# Redesigning a minibinder against a Schumannella barrel protein

Our target was a stress-response A/B barrel domain-containing protein from Schumannella.

Target sequence: MLRHVLIFTLKSDDPTEKAHQVAEIRAKLVGLMDVIPEIKRMDVPADSTGIPRNGDFAIDSDFDDAAGLQAYIDHPAHVEVAKFIGTLVASRAAIDFTL

Starting binder: MIEELAKKAVNSKNSFEVLAVLEEAQSELKSDKEVAEFIKALSAEVKKYLKENKGKKPKEGFNIILGLIDAYKEFSEKVSAKETLQDLLLAQ

Predicted starting complex, target first:
């Protein structure tokens, strides 16, 4: 099992706009599980605290291995969702680790 | 060299290699003009690849390259070429 964890900040400074954007991002990412069987788990939590030094949301996901992750990254449905996410985010941190 | 980077990206074997070449392009290309020329070179190499591989399944990583080209076409009036490349890489 390969766990794929990302933390993002959004470009927006408006808390109401950020909440709407995270909800839309979550719906699109979780929806990929319907068409990308390599995704074994997809969670997209928003930061609950509003602490300014924290990220705004995370991707917390599982794949069988690196080949599954590569197939997900190159899947046309993921590429479209990533294009959308890319317009909204200001920063990214990531870690991939085996369980 | 811009043309060499574009050839390297289109000839990469998998998704991680494609992303590594796009990161190299982000690091090496300093201006919006250079990044725009890189995306144009990618478009030309994609056309060559598709002609040479007509009827074949695209290699792994190819859809990432198409995604960058499409994002540039869609957003070029709103965001710079450098920002388009950055946004794509952040979302991966």
């Amino acid at each position: 099992m390969l766990r794929h964890v990302l933390i993002f900040t959004l470009k927006s400074d408006d808390p109401t706009e950020k909440a709407h954007q995270v909800a839309e991002i979550r719906a699109k990412l979780v929806g990929l599980m319907d068409v990308i069987p390599e995704i074994k788990r997809m969670d997209v939590p928003a930061d609950s605290t509003g602490i300014p030094r924290n990220g705004d949301f995370a991707i917390d996901s599982d794949f069988d291995d690196a080949a599954g992750l590569q197939a997900y990254i190159d899947h046309p449905a993921h590429v479209e969702v990533a294009k959308f996410i890319g317009t909204l985010v200001a920063s990214r941190a990531a870690i991939d680790f085996t369980l | 060299m811009i043309e060499e980077l574009a050839k390297k990206a289109v000839n990469s074997k998998n998704s991680f290699e494609v992303l590594a070449v796009l990161e190299e392009a982000q690091s090496e290309l300093k201006s919006d003009k250079e990044v725009a020329e890189f995306i144009k070179a990618l478009s030309a190499e994609v056309k060559k690849y598709l002609k040479e591989n007509k009827g074949k399944k695209p290699k792994e990583g190819f859809n990432i390259i198409l995604g960058l080209i499409d994002a540039y076409k869609e957003f070029s009036e709103k965001v710079s070429a450098k920002e388009t490349l950055q946004d794509l890489l952040l979302a991966q």

Every structure and binding effect here was computed, not measured.

## 1. S15A and Q92F

The predicted outcome of our first binder changes, S15A and Q92F, was a gain in binding. In helix 2, A15 gave up serine's side-chain hydrogen bond to target Q70 but bonded through its backbone. At the binder's tail, F92 kept glutamine's backbone hydrogen bond to target R92 and added a ring nestled against target I73, H78, V79 and A82. Covering that largely nonpolar patch plausibly helped, though the changes came together. We carried both forward as the parent, our best design so far.

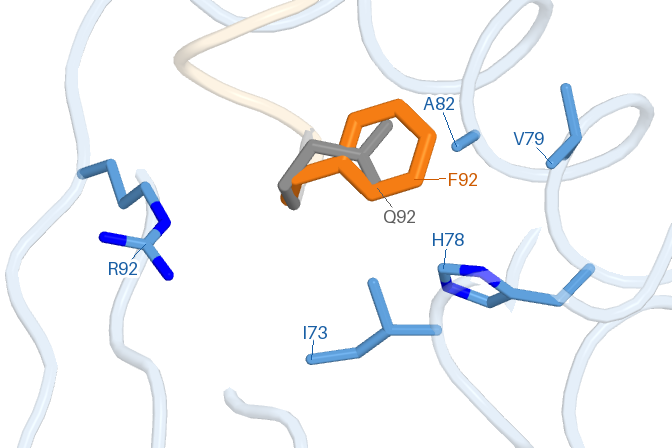
Q92F beside target I73, H78, V79, A82 and R92, with the old side chain gray, the new one orange and target residues blue. These views use one predicted model apiece and draw its polar contacts as dashes; a bond that most other predictions lack is treated as absent in the text.

## 2. L19A and E74L

L19A with E74L rendered the modelled binder far less sticky. Binder L19, in helix 2, had only grazed target I73, and alanine had no lasting contact. In helix 4, binder E74 had formed a salt bridge with target K83, which uncharged leucine could not replace. Binder A15 and L88 lost packing too. Either change could have been responsible, and we kept the parent.

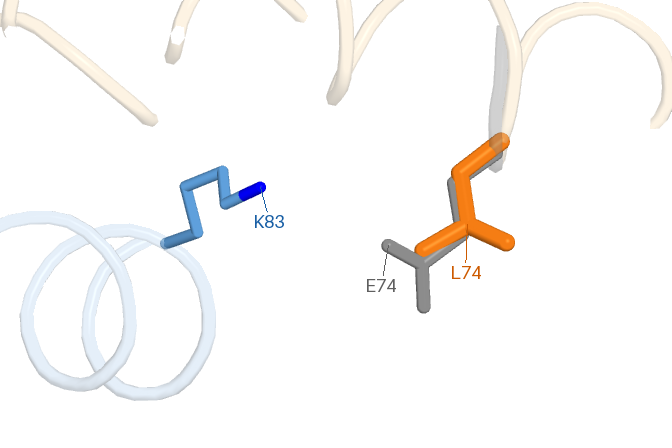
E74L with target K83.

## 3. E83V

In terms of binding, E83V presumably made the binder inferior to the parent. The glutamate, in binder helix 5, had paired with K11 on a target loop. Valine, short and neutral, found no lasting partner. Losing that charge attraction was the likely cost, and the change was dropped.

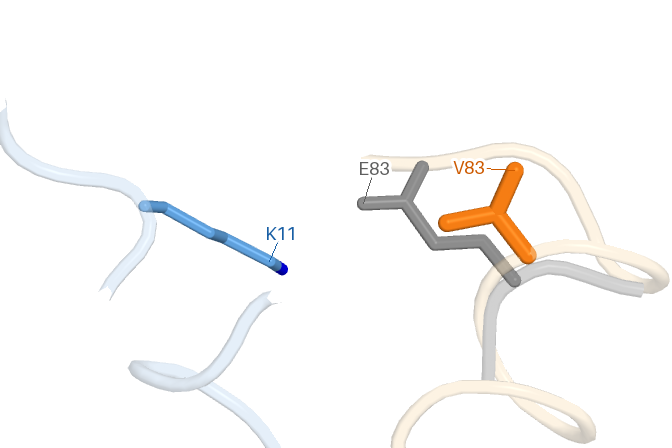
E83V with target K11.

## 4. K59R

What K59R did to predicted binding was leave it essentially as it was. Lysine and arginine, both positive, merely brushed target D74 from this binder loop. An opposite charge nearby evidently did not guarantee a salt bridge. The parent stayed.

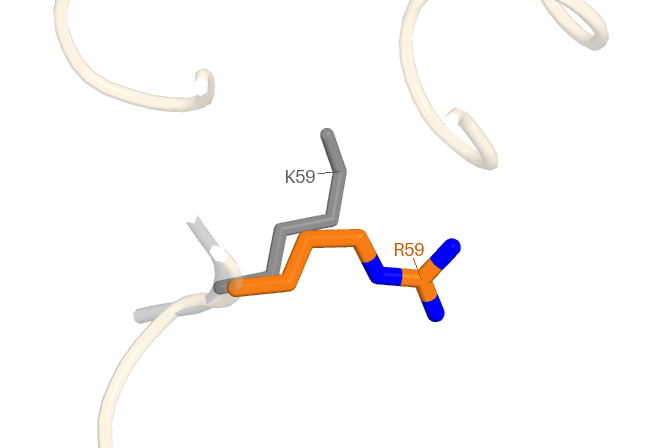
K59R, with no target residue close enough to be drawn.

## 5. N63R

The computed outcome of N63R was a large loss of binding. Look at what the asparagine had been doing in binder helix 4: it lay against target D74 and P76, its backbone hydrogen-bonded to D74, and its side chain bonded to D74's backbone. Arginine kept only the bond from its own backbone and the P76 contact. Next door, binder I64 lost its hold on target I73 and D74. The long side chain apparently disturbed a close fit, and we discarded it.

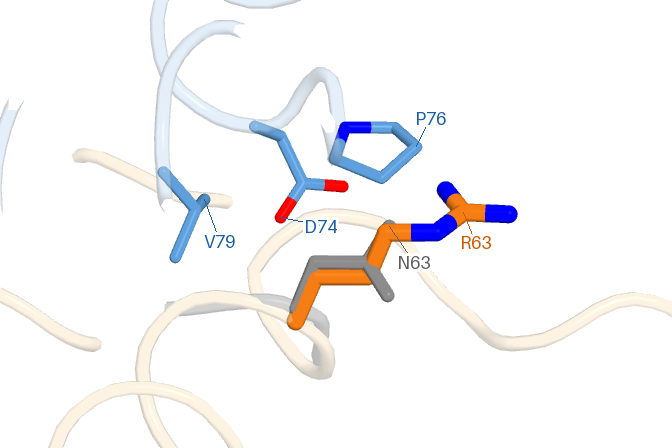
N63R with target D74, P76 and V79.

## 6. N63K and F92Q

N63K with F92Q left the binder far less sticky in the prediction. These changes removed the amide that had bonded to target D74 and the ring that had covered target I73, H78, V79 and A82. The binder could no longer be placed reliably, so we could neither read new contacts nor divide the blame. Neither change was kept.

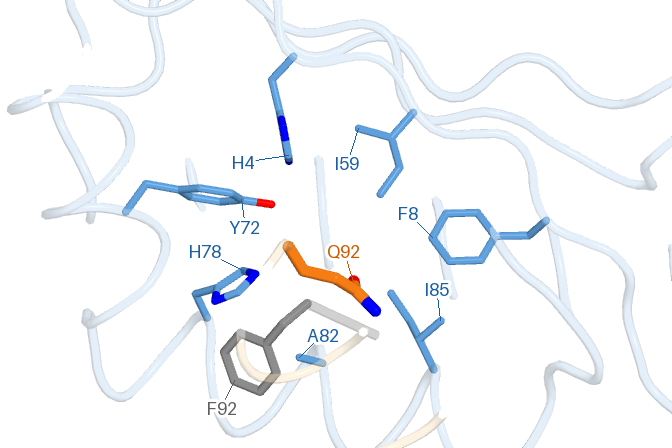
F92Q with target residues including F8, Y72, H78, A82 and I85.

## 7. L19I

For binding, L19I presumably put the binder on par with the parent. Isoleucine, like leucine, only skimmed target I73 from binder helix 2. Reshaping a similarly sized nonpolar side chain at the rim seemed to matter little, and leucine remained.

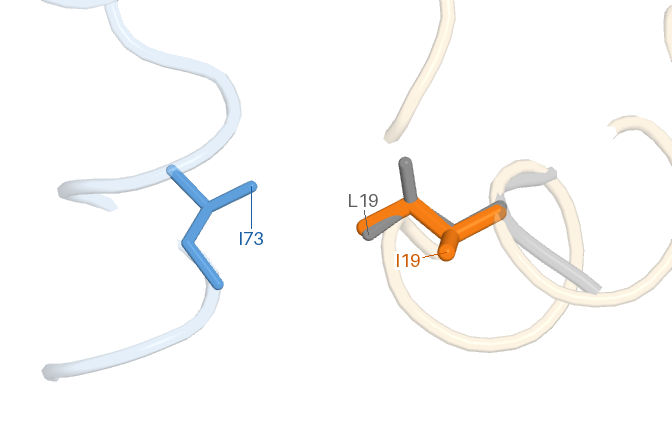
L19I with target I73.

## 8. F16Y

What F16Y did to modelled binding was leave it about the same. In binder helix 2, phenylalanine had rested against target L69, Q70 and I73. Tyrosine held Q70 and I73 but let go of L69, while binder I64 slipped off I73. The retained ring probably did enough of the old job. We stayed with the parent.

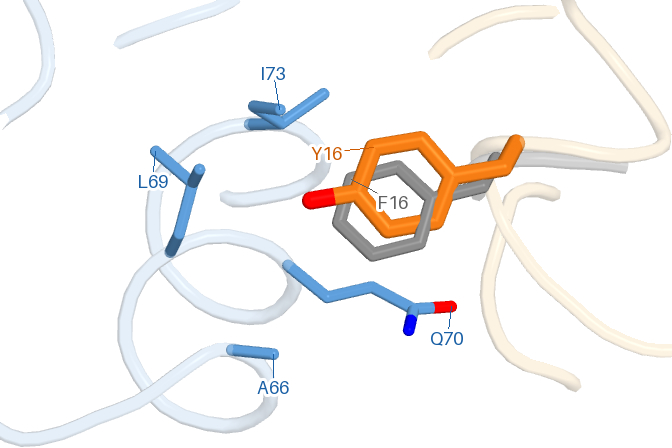
F16Y with target A66, L69, Q70 and I73.

## 9. E60R and A91S

The predicted outcome of E60R with A91S was no real change in binding. Binder loop residue E60 had brushed target Q70 and D74; arginine pressed against both, and against target A71. In helix 5, S91 kept alanine's contacts with target A82 and I85 and added a hydrogen bond to A82's backbone. Binder L88, meanwhile, left target K83. Notice that extra contacts need not pay, perhaps because polar groups must shed water to make them. The parent stood.

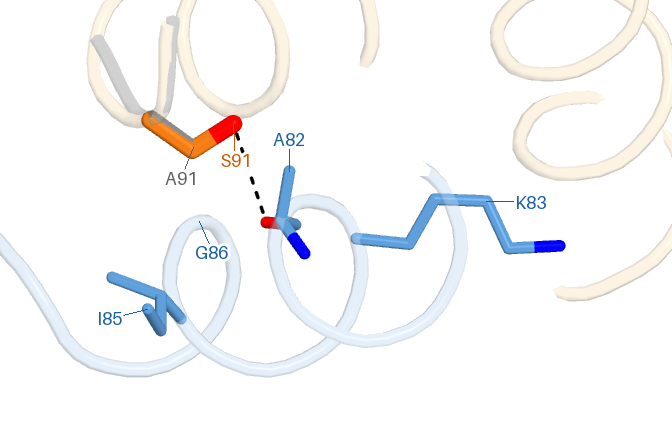
A91S with target A82, K83, I85 and G86.

## 10. F75Q and L88F

F75Q with L88F rendered the binder stickier, by prediction. In binder helix 4, F75 had leaned on target T87, which glutamine hardly reached. In helix 5, F88 lay against target K83, as leucine had. A broad ring can suit lysine's hydrocarbon stem, but the contacts did not explain the gain, especially as binder A15 and L90 lost some packing. Both changes entered the new parent.

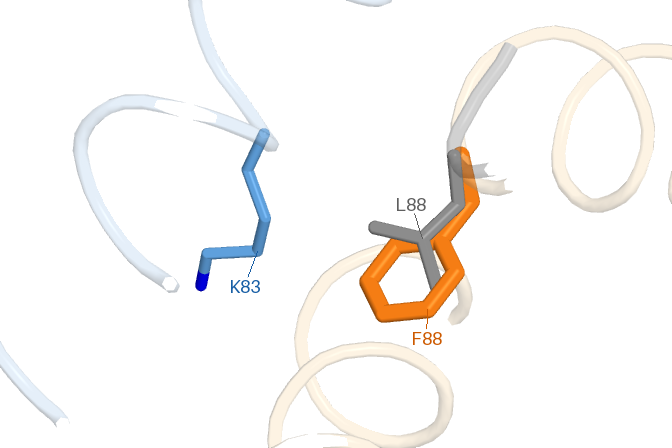
L88F with target K83.

## 11. G67A

In binding terms, G67A presumably made the binder inferior to the parent. Glycine in binder helix 4 had sat just within reach of target V79 and K83. Alanine pressed against both, but binder A71 lost contact with K83. Although alanine usually suits a helix, even a methyl group may have acted as a wedge here. We kept glycine.

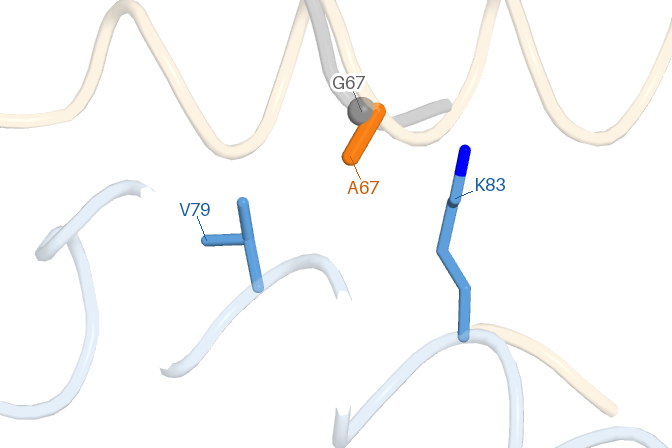
G67A with target V79 and K83.

## 12. E74K and E83D

What E74K and E83D did to computed binding was leave it much as it was. Binder K74 lost the salt bridge to target K83, but binder D70 took it over, possibly compensating; binder A71 also lost its K83 contact. Binder E83 had only grazed target K11 in this parent, so the shorter aspartate, with no lasting contact, may have had little to lose. Neither change was adopted.

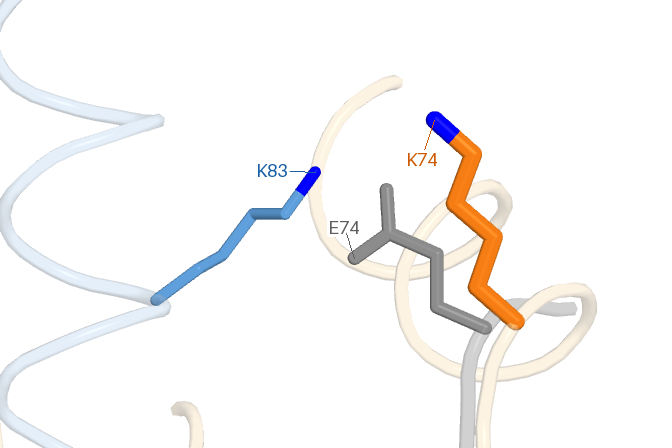
E74K with target K83.

## 13. E60D and F92L

The modelled outcome of E60D with F92L was no real change in binding. Binder D60 left target Q70 and just brushed D74. At the tail, leucine kept target A82 and the backbone bond to target R92, but gave up I73, H78 and V79. Binder F16 also lost target I73. Elsewhere, binder F88 reached target V79, and binder A15 and L90 regained packing, which may have made up for the smaller side chain. The parent remained.

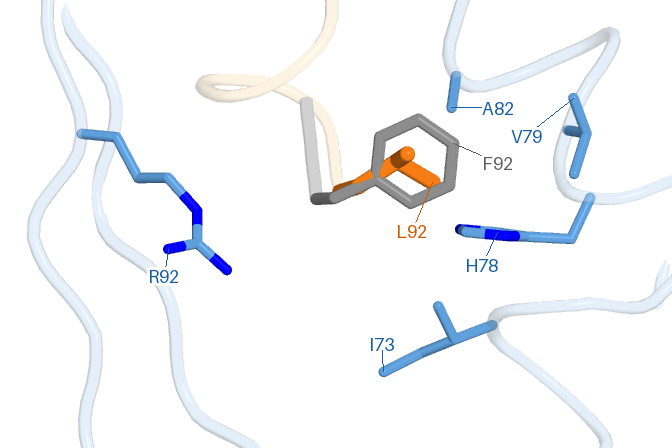
F92L with target I73, H78, V79, A82 and R92.

## 14. A71F

A71F rendered the binder stickier in the computation. From binder helix 4, alanine had touched only target K83. Phenylalanine spanned K83 and T87, and binder A15 settled back against target Q70. This change came alone, so we could credit it: the ring probably covered the lysine's stem and the threonine's methyl group, in space alanine had left open. This design became the parent.

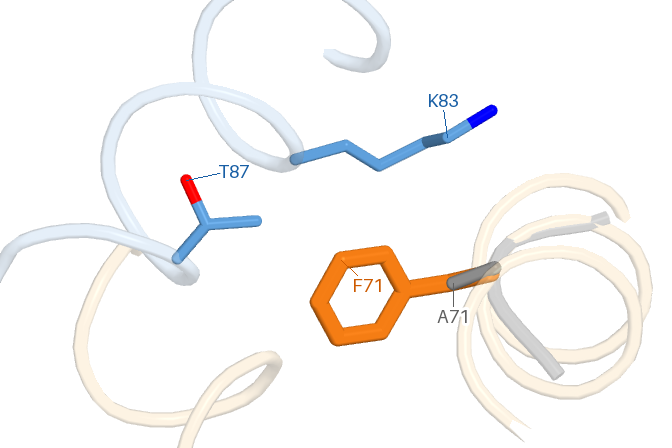
A71F with target K83 and T87.

## 15. F16Y and A91G

As a binder, the design with F16Y and A91G was presumably on par with the parent. Binder Y16 again kept target Q70 and I73 while losing L69. Binder A91 had fitted against target A82 and I85, whereas glycine only skimmed those and G86. Binder A15 and I64 lost packing, and L90 lost its backbone bond to target R92. The contacts did not explain why this cost so little. We kept the parent.

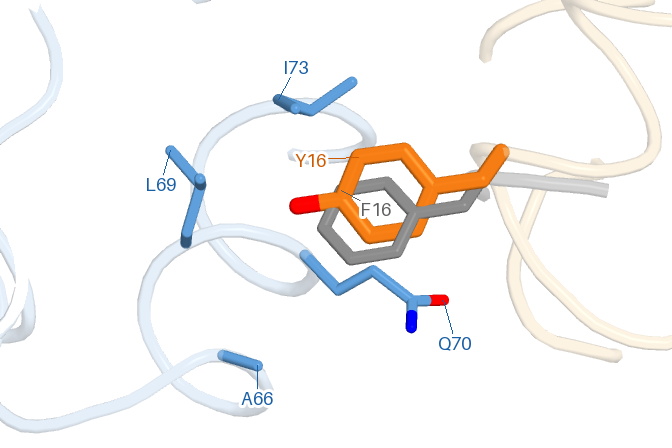
F16Y with target A66, L69, Q70 and I73.

## 16. E60Q

What E60Q did to predicted binding was leave it about where it stood. Glutamine in this binder loop kept the contact with target Q70 and added one with D74. Removing a negative charge near an aspartate might sound helpful, but water may already have screened any repulsion. Glutamate stayed.

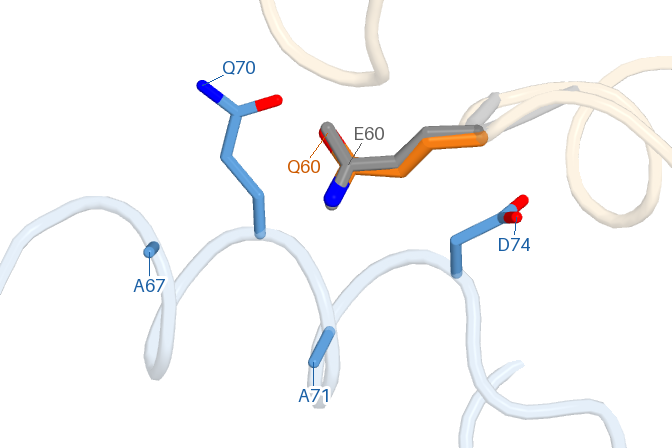
E60Q with target A67, Q70, A71 and D74.

## 17. E60R

The computed outcome of E60R, this time alone, was no real change in binding. Where binder E60 had rested against target Q70, arginine only flickered near Q70 and D74, without forming a salt bridge. The position seemed indifferent to charge, and the parent stood.

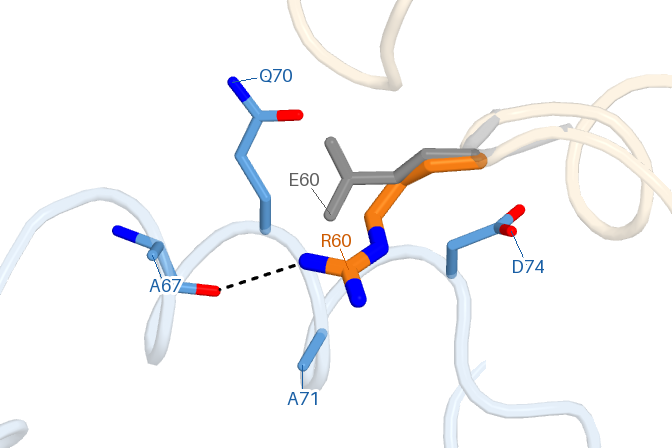
E60R with target A67, Q70, A71 and D74.

## 18. N63I and G67Q

N63I with G67Q made the modelled binder far less sticky. Binder I63 still lay against target D74 and P76, but without asparagine's hydrogen bonds. Binder Q67 reached target V79 and K83 more fully than glycine had, even hydrogen-bonding to K83. Meanwhile, binder A15 lost its backbone bond to target Q70, and binder E60 and I64 lost packing. Lost bonds and crowding could both have contributed. We dropped the pair.

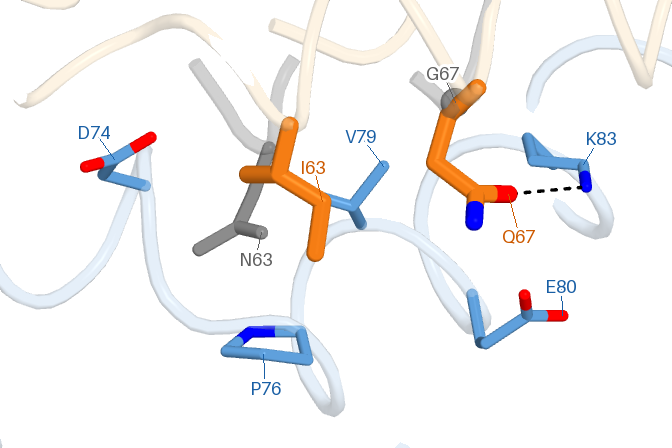
N63I and G67Q with target D74, P76, V79, E80 and K83.

## 19. F16L and G67W

In terms of binding, F16L with G67W presumably made the binder far inferior to the parent. Binder L16 kept target Q70 but lost L69 and I73. Tryptophan put a bulky ring against target P76 and V79, where glycine had left room. Binder N63 lost its backbone bond to target D74, and binder A15 and E60 lost packing against Q70. Prying the surfaces apart would fit the other changes at 67, though L16 may have shared the blame. Neither was kept.

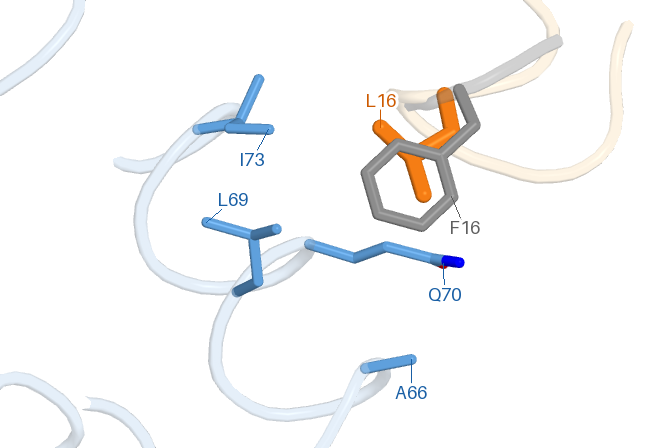
F16L with target A66, L69, Q70 and I73.

## What this target wants from a binder

Our best design came from step 14 and carried S15A, A71F, F75Q, L88F and Q92F. It had a confidently modelled interface and was predicted to bind far better than the starting design.

Final binder: MIEELAKKAVNSKNAFEVLAVLEEAQSELKSDKEVAEFIKALSAEVKKYLKENKGKKPKEGFNIILGLIDFYKEQSEKVSAKETLQDFLLAF

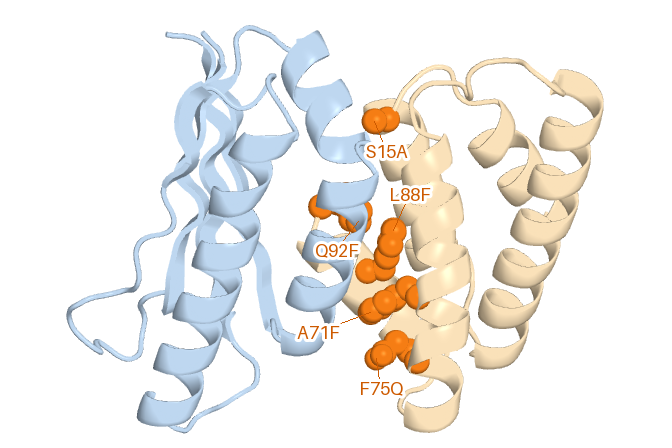
The whole final complex, with the target pale blue, the binder pale orange and side chains that differ from the start as orange spheres.

So what did the predictions favor? First, a close fit around target D74, held by binder N63 and the backbones of binder G61 and I64. Asparagine at 63 and glycine at 67 were the residues to preserve: every design that replaced either had weaker predicted binding, even when the newcomer added contacts.

Second, they favored nonpolar cover along the target's helical face. Binder F71 against target K83 and T87 was the clearest case. Binder F88 against K83 and F92 over target I73, H78, V79 and A82 each arrived in a successful pair, although leucine at 92 was tolerated alongside E60D. Binder F16 covered target L69, Q70 and I73, with tyrosine an acceptable substitute, and binder L90 lay along the target strand at A90 to R92.

Third, they favored acidic partners for the target's lysines: binder E83 and D87 near K11, and binder E74 near K83, a role binder D70 could apparently take over.

Varying binder positions 59, 60 and 91 brought no predicted advantage. The changes to avoid were those that crowded position 67, disturbed the hydrogen bonds around 63, or traded an engaged acid for a nonpolar side chain.